Substitutions in a minibinder against a DUF2188 domain-containing protein

The target is a DUF2188 domain-containing protein from an Acetobacteraceae bacterium.

Target sequence: MSKSVFIVPHPAHSTGKPVEHHEVKKAGGEVLHKTKTQKEAIDWAKEKGHVPHVAREKETKPDPNNPEHWRKV

Starting binder: QLSYREGLELIKKDAKIAIKLLNQGKLKATSPYIEAIIEIIDLVKKLHPDVDDDRLYRIDNLAYDAIDDVTKGKLGEVKKFFDTAYDLISSILS

This is the structural model for those sequences.
Amino acid sequence: MSKSVFIVPHPAHSTGKPVEHHEVKKAGGEVLHKTKTQKEAIDWAKEKGHVPHVAREKETKPDPNNPEHWRKV
Amino acid sequence: QLSYREGLELIKKDAKIAIKLLNQGKLKATSPYIEAIIEIIDLVKKLHPDVDDDRLYRIDNLAYDAIDDVTKGKLGEVKKFFDTAYDLISSILS
Repeated sequence: MSKSVFIVPHPAHSTGKPVEHHEVKKAGGEVLHKTKTQKEAIDWAKEKGHVPHVAREKETKPDPNNPEHWRKV
Repeated sequence: QLSYREGLELIKKDAKIAIKLLNQGKLKATSPYIEAIIEIIDLVKKLHPDVDDDRLYRIDNLAYDAIDDVTKGKLGEVKKFFDTAYDLISSILS
């Protein structure tokens, strides 16, 4: 049971568009939660006992299997 | 006690100093300013936990990329970080 979750902005920062929401996802792609802000996503994940990772901004399609695409928060 | 506004102003000040260093080609001299910005953001988050602004969190995320960019000699990318940090803080304060 992996505790890691992956927080991504939508749309991605690399698009240059304003972020509308953040998704908290499992490595397999299941979306567990959506929030307006990154802080809310991080707080929700920690409150649920998960280990949150945020996507590096340069990555358009960050891969949960590539740790270089993420920063643990 | 550091207020929210005072913390943001310190970030702007550090970014402006770092930009001047970069204009002089002094890339490695900017590392302490990246680290200072990270530390100020951490302090602001602890002292003002009910403040929730994606622009502040974005500066934090970008700062960690900028640390790598300094070690890789990417002066243009580091300057973009400080310009972006300054602009995002200015937007918050406006």

All structures and binding outcomes here come from computer prediction, and none from measurement.

1. In the starting binder, the backbone of loop residue P49 hydrogen-bonds to target K39, and D68 in helix 3 forms a salt bridge with target R56. What does P49G/D68E do? The variant ranks far worse, so the starting design remains the incumbent, the best design so far. No reliable bound arrangement emerges. Glycine may loosen the loop, or the longer glutamate may misplace the charge, but this round cannot separate the two.

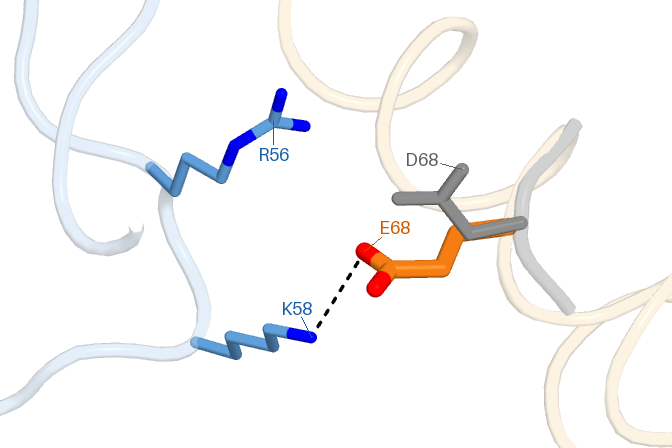
D68E beside target R56 and K58, with the old side chain in gray, the new one in orange and target residues in blue. Only one of the repeated predictions is pictured each time, with dashes for its possible hydrogen bonds; the description keeps to bonds found in a majority of the models.

2. Binder loop residue D52 hydrogen-bonds to target T37, rests against T37 and K39, and lies near the like charge of target E40. How does D52N fare? It is predicted to bind more tightly and becomes the incumbent. N52 keeps the earlier contacts and adds a hydrogen bond to E40. Asparagine is about the size of aspartate but is neutral and can donate hydrogen bonds, so it probably turns a repulsion into an attraction.

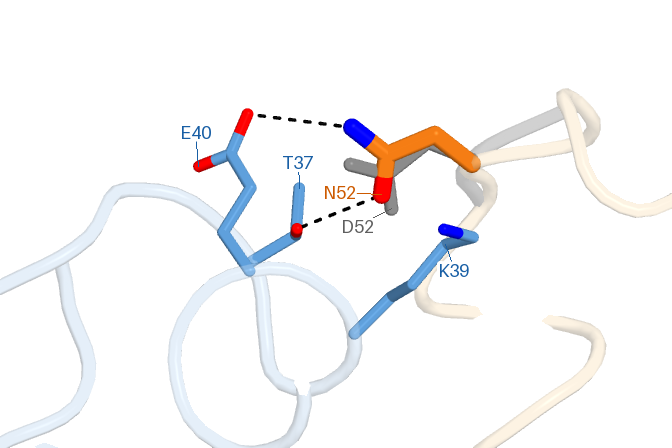
D52N with target T37, K39 and E40.

3. D54, in the binder's helix 3, hydrogen-bonds to target H22 and the backbone of Q38 while lying against T37. What follows from lengthening it with D54E? Predicted binding is far weaker, and the incumbent stays. The variant cannot be placed on the target with confidence. Since the charge is unchanged, the likely trouble is that an extra methylene carries the carboxylate out of position for its partners.

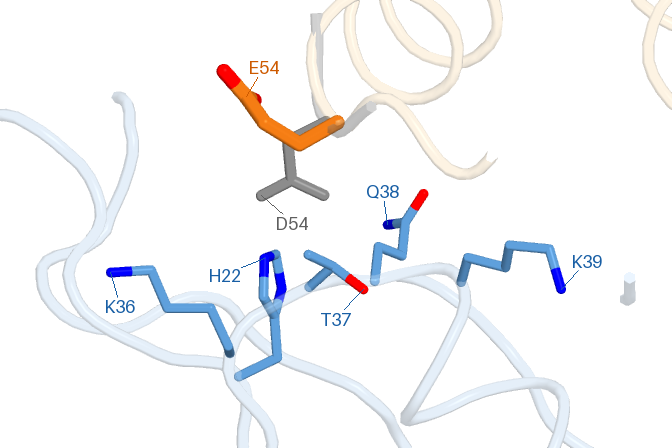
D54E overlaid on the earlier design's pose, near target H22, T37 and Q38.

4. Binder D54 still holds target H22, T37 and Q38, and D69, farther along helix 3, pairs with target K58. What is the effect of D54P/D69P? This pair ranks far worse and is dropped. Its binding mode is uncertain. Both carboxylates are gone, and proline, lacking a backbone NH, can also distort a helix. Either position could be responsible.

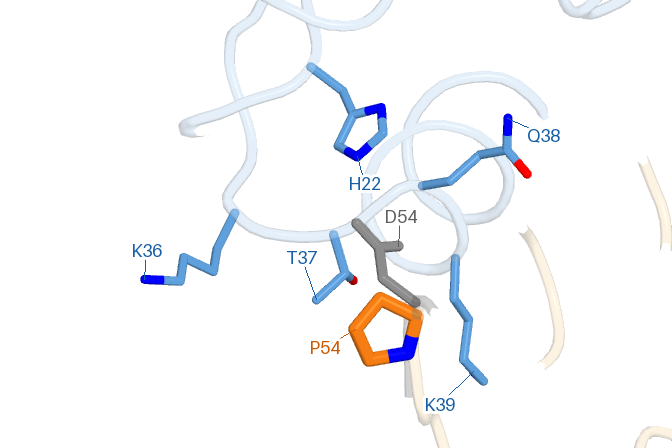
D54P superimposed on the earlier pose, with target H22, T37 and Q38.

5. On helix 3, binder D60 makes a salt bridge to target R71, and N61 hydrogen-bonds to target Q38 and R71. Where does D60E/N61F rank? It ranks far worse than the incumbent, which is kept. No dependable complex is predicted. Phenylalanine cannot replace the amide's hydrogen bonds and may crowd this polar spot, although the longer acid at 60 could also contribute.

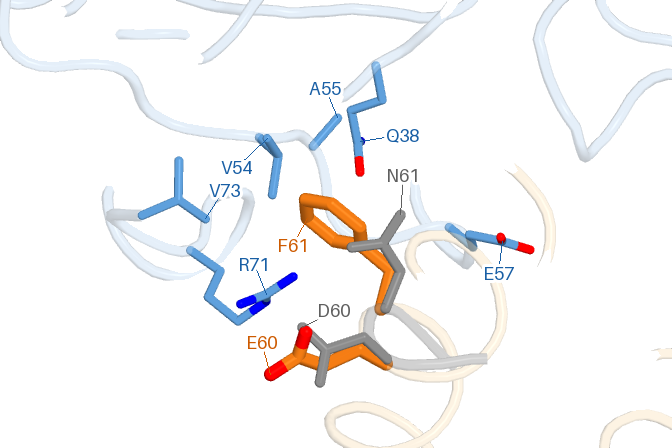
D60E/N61F laid over the earlier pose, with target Q38, V54, E57 and R71.

6. The ring of binder Y57, in helix 3, lies against target Q38, K39 and I42. What happens with Y57R? The design is predicted to bind far more weakly and is set aside. It finds no convincing position on the target. Arginine gives up the broad aromatic face and brings a positive charge toward K39, both plausible costs.

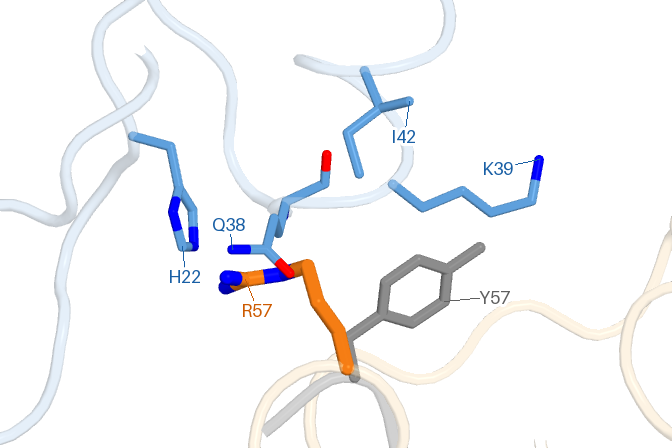
Y57R placed on the earlier pose, among target Q38, K39 and I42.

7. Binder N61 hydrogen-bonds to target Q38 and R71. One helical turn later, D65 hydrogen-bonds to the backbone of target E57 and touches K58. How does N61Y/D65W compare with the incumbent? It ranks far worse and is not kept. The prediction leaves its placement unresolved. Large rings probably fit poorly where short polar groups made directional bonds, though neither substitution is tested alone.

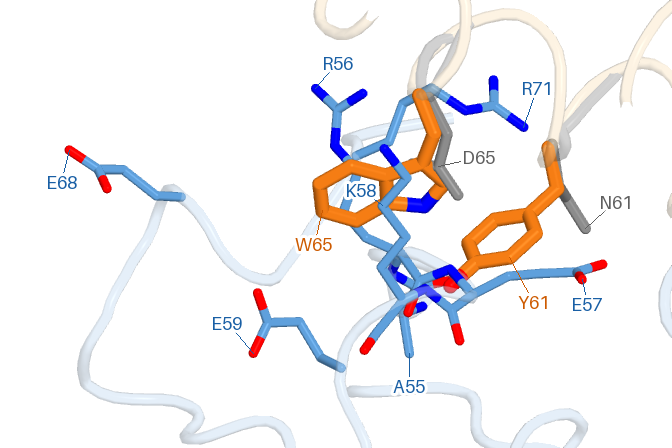
N61Y/D65W overlaid on the earlier pose, near target R56, E57, K58 and R71.

8. In helix 3, binder L62 leans on target E57, while D69 forms a salt bridge with target K58. What comes of L62N/D69E? The incumbent holds, as the pair is expected to bind far more weakly. There is no trustworthy pose to inspect. Asparagine offers less nonpolar surface than leucine, and glutamate shifts the acid's reach, so either might unsettle the contact with this target loop.

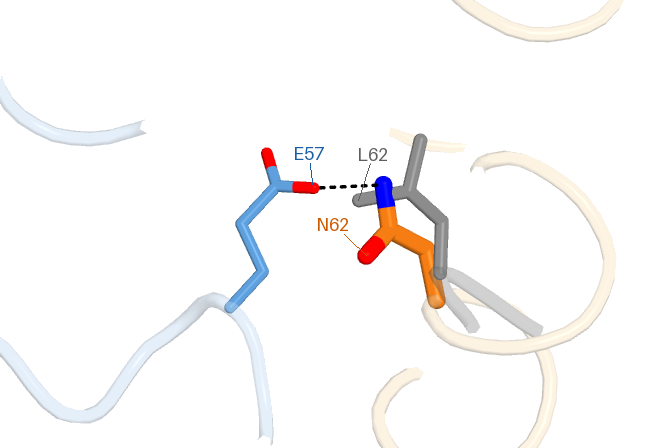
L62N beside target E57.

9. Binder Y57 covers target Q38, K39 and I42, and Y64, on the same helix, rests on target R71. What does Y57W/Y64H bring? The variant ranks far better and takes over as the incumbent. W57 lies against Q38 and K39 but not I42, and H64 stays on R71. Binder D54 now also packs against target H22, while the backbone bond from binder P49 to target K39 disappears. The broader indole may cover the aliphatic parts of Q38 and K39 better, or the smaller histidine may sit more easily on R71. The gain belongs to the pair.

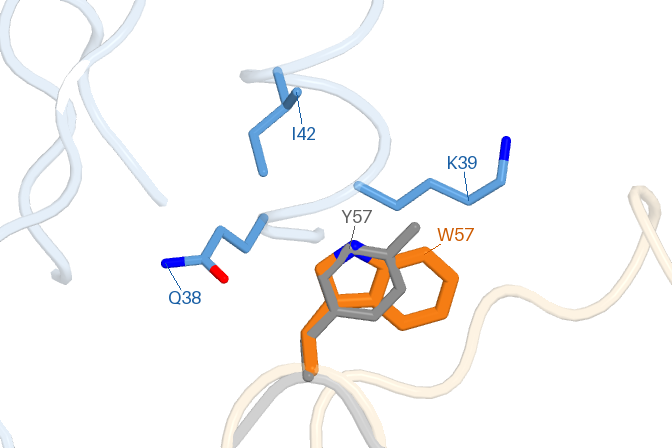
Y57W with target Q38, K39 and I42.

10. In the new incumbent, helix 3 residue D65 forms a salt bridge with target R56. What is the result of D65Q? Binding is predicted to be far weaker, so aspartate is retained. The complex can no longer be modelled with confidence. Glutamine is neutral and longer, which suggests that this site needs the charge, the short reach or both. That would also fit the result with tryptophan here in round 7.

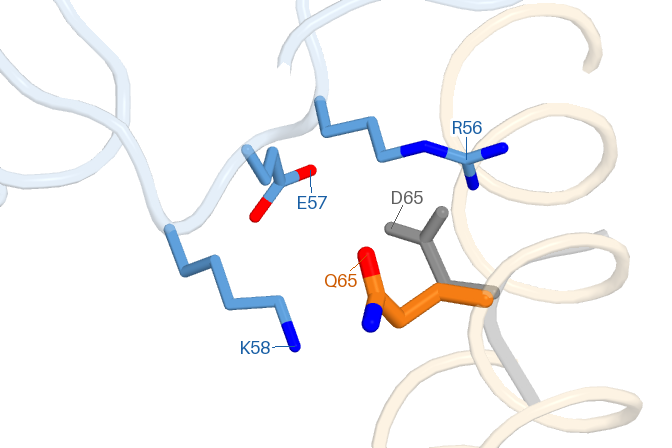
D65Q set on the earlier pose, beside target R56, E57 and K58.

11. E77, in the binder's helix 4, has no consistent contact with the target at this stage. How does E77D rank? It comes out about level, and the incumbent is unchanged. D77 also makes no lasting contact, though binder D65 now packs against target R56. Keeping the charge at a position that is not engaging the target probably alters little.

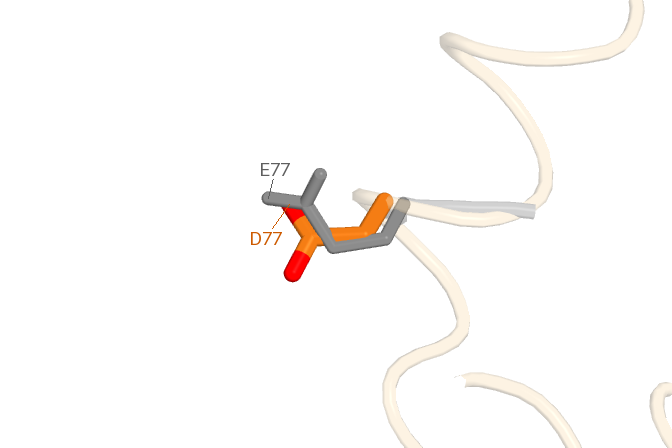
E77D, with no target residue near enough to be drawn.

12. Binder L56 belongs to helix 3 but does not regularly touch the target. What does L56F do to the ranking? The design ranks far worse and is discarded. F56 has no regular target contact either. Elsewhere, binder P49 regains its bond to target K39, N52 packs against target E40, and W57 trades target Q38 for I42. These shifts do not clearly explain so large a drop, although the bulkier ring might disturb how the binder supports helix 3.

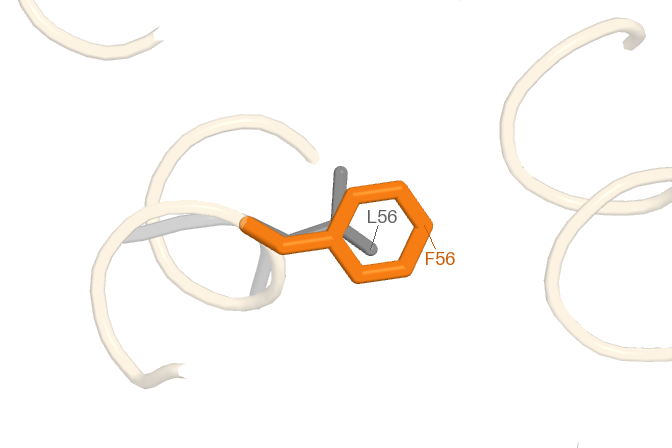
L56F, with no target residue within drawing range.

13. Binder D54 hydrogen-bonds to target H22 and the Q38 backbone, and packs against H22 and T37. How does the neutral amide of D54N perform? It is predicted to bind far more weakly, leaving the incumbent in place. No credible docked structure results. Asparagine keeps the size but loses the charge and swaps an acceptor oxygen for a donor group. Taken with rounds 3 and 4, this suggests that the site needs both aspartate's length and its carboxylate.

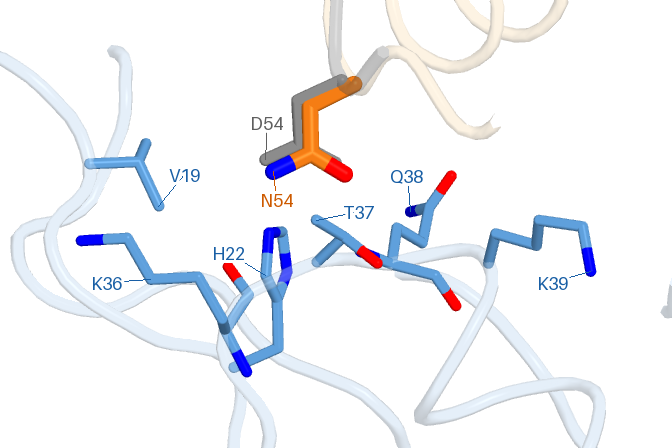
D54N overlaid on the earlier pose, with target V19, H22, T37 and Q38.

14. F82, in helix 4 of the binder, makes no persistent contact with the target. What is the outcome of F82M? This design ranks better and becomes the incumbent. M82 has no persistent target contact either, but binder N61 and F81 now pack against target E57, and binder D65 against target R56. The effect is presumably indirect, with flexible methionine perhaps letting helices 3 and 4 settle closer to the target loop.

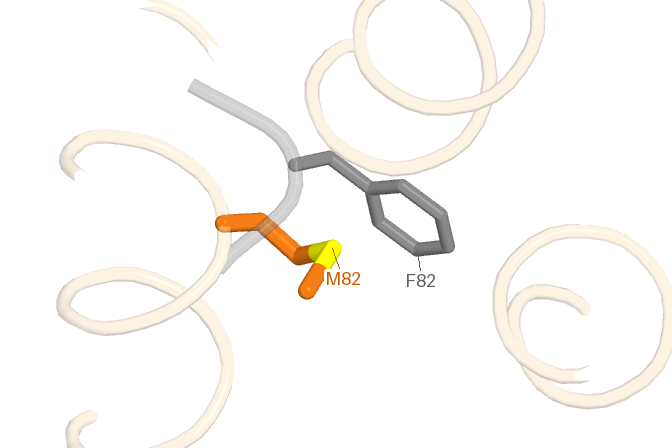
F82M, with no target residue close enough to show.

15. Binder loop residue P49 now only grazes target K39. What does P49Y make of that position? Predicted binding is essentially unchanged, and proline stays. Y49 likewise just brushes K39. The position appears to lie at the rim of the interface, where a larger side chain finds little to use.

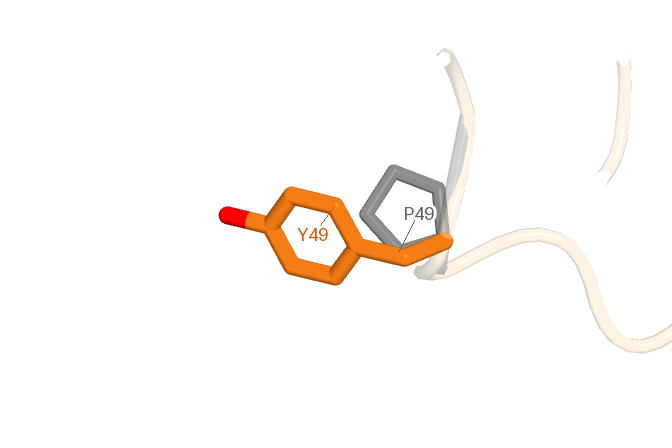
P49Y, with no target residue near enough to appear.

16. In the same binder loop, N52 hydrogen-bonds to target T37 and E40 and packs against T37, K39 and E40. How does N52Y turn out? It ranks far worse, so asparagine remains. Y52 still lies against T37 and K39 but makes neither hydrogen bond. Binder D54 also loses its packing against target H22 and T37, and binder D68 its salt bridge to target R56. The ring seems both to forfeit the amide's bonds and to nudge helix 3 out of place.

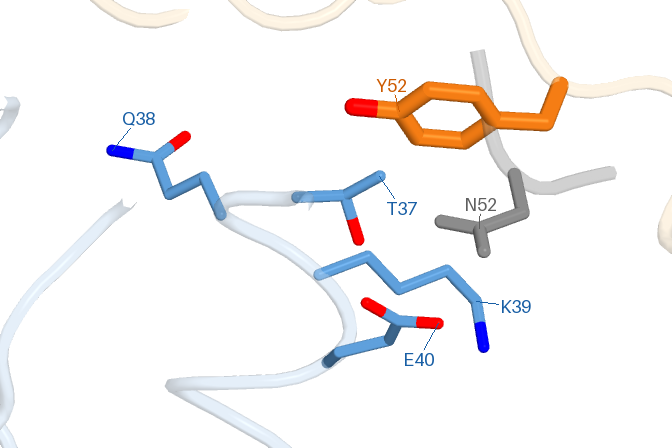
N52Y with target T37, Q38, K39 and E40.

17. Binder N52 bonds to target T37 and E40 and touches K39, while L62 in helix 3 rests on target E57. What about N52G/L62H? The pair is expected to bind far more weakly and does not replace the incumbent. G52 scarcely reaches T37 and K39, whereas H62 still meets E57. Binder N61 gains a hydrogen bond to target E57, F81 moves from E57 to K58, and D54 stops packing against target H22. Losing the amide at 52 is a plausible cause, as in round 16, but histidine may share the blame.

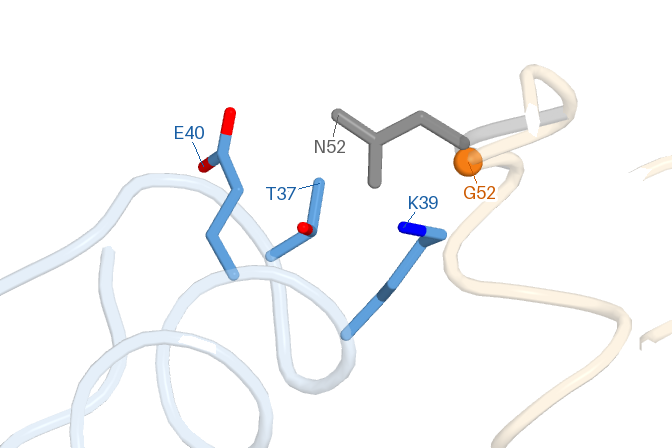
N52G near target T37, K39 and E40.

18. Binder W57 lies against target Q38 and K39, and M82 in helix 4 has no steady target partner. Where does W57Y/M82I land? It ranks worse, and the incumbent is retained. Y57 touches Q38, K39 and I42, while I82 stays out of steady contact. Binder R58 gains packing against target E57 and binder D60 a salt bridge to target R71, but N61 and F81 lose the packing against E57 that arrived with methionine. Branched isoleucine may undo that adjustment, or the smaller ring at 57 may matter. The two effects cannot be told apart.

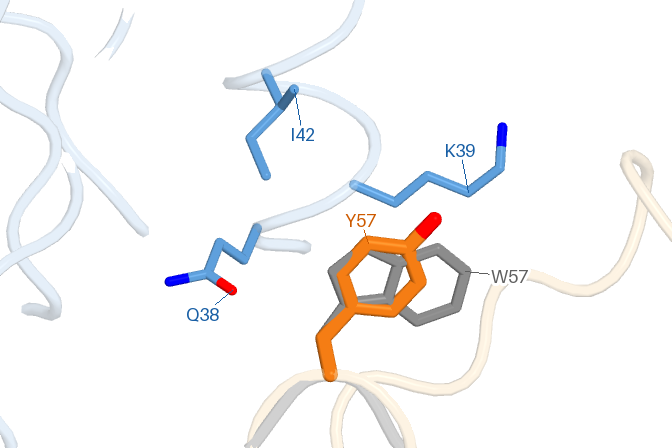
W57Y with target Q38, K39 and I42.

The best design overall is the incumbent from round 14, carrying D52N/Y57W/Y64H/F82M. It is predicted to bind far more tightly than the starting binder, with a confidently modelled interface.

Final binder: QLSYREGLELIKKDAKIAIKLLNQGKLKATSPYIEAIIEIIDLVKKLHPDVNDDRLWRIDNLAHDAIDDVTKGKLGEVKKFMDTAYDLISSILS

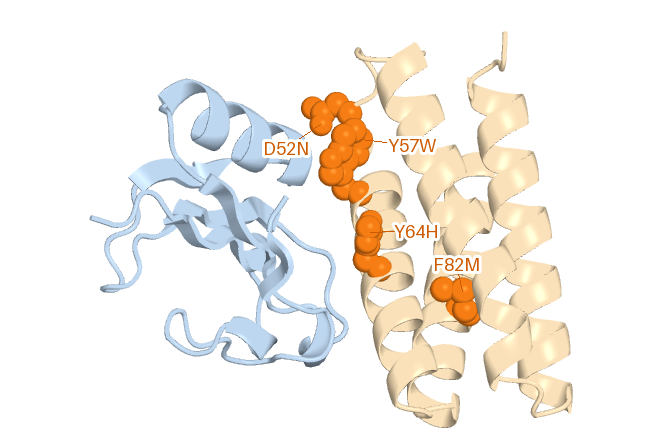
The whole final complex, with the target in pale blue, the binder in pale orange and the side chains that differ from the start as orange spheres.

For this target, the predictions favor a largely polar interface carried by binder helix 3 and the loop before it. They favor a small neutral amide at binder position 52 to bond with target T37 and E40, and aspartate at 54 for target H22 and the Q38 backbone. Position 57 suits an aromatic ring over target Q38 and K39. The best combination pairs W57 with H64, which rests on target R71.

Around the target loop from R56 to K58, the predictions favor aspartate at binder position 65, paired with R56. Binder D68 also pairs with target R56, binder L62 packs against target E57, and binder N61 bonds to target Q38 and R71, though these three were only changed alongside other residues. Binder R58, never varied, engages target H13 and E57. Helix 4 adds F81 against target E57 and, in the final model, E77 paired with target K58, with methionine preferred at binder position 82.

The predictions disfavor lengthening or neutralizing binder D54, glutamine at 65, an acid or a bulky ring at 52, and arginine at 57. Pairs that put prolines into helix 3 or large rings at 61 also rank poorly. Positions outside the contact surface need care too, since phenylalanine at 56 is predicted to be very costly without steadily touching the target.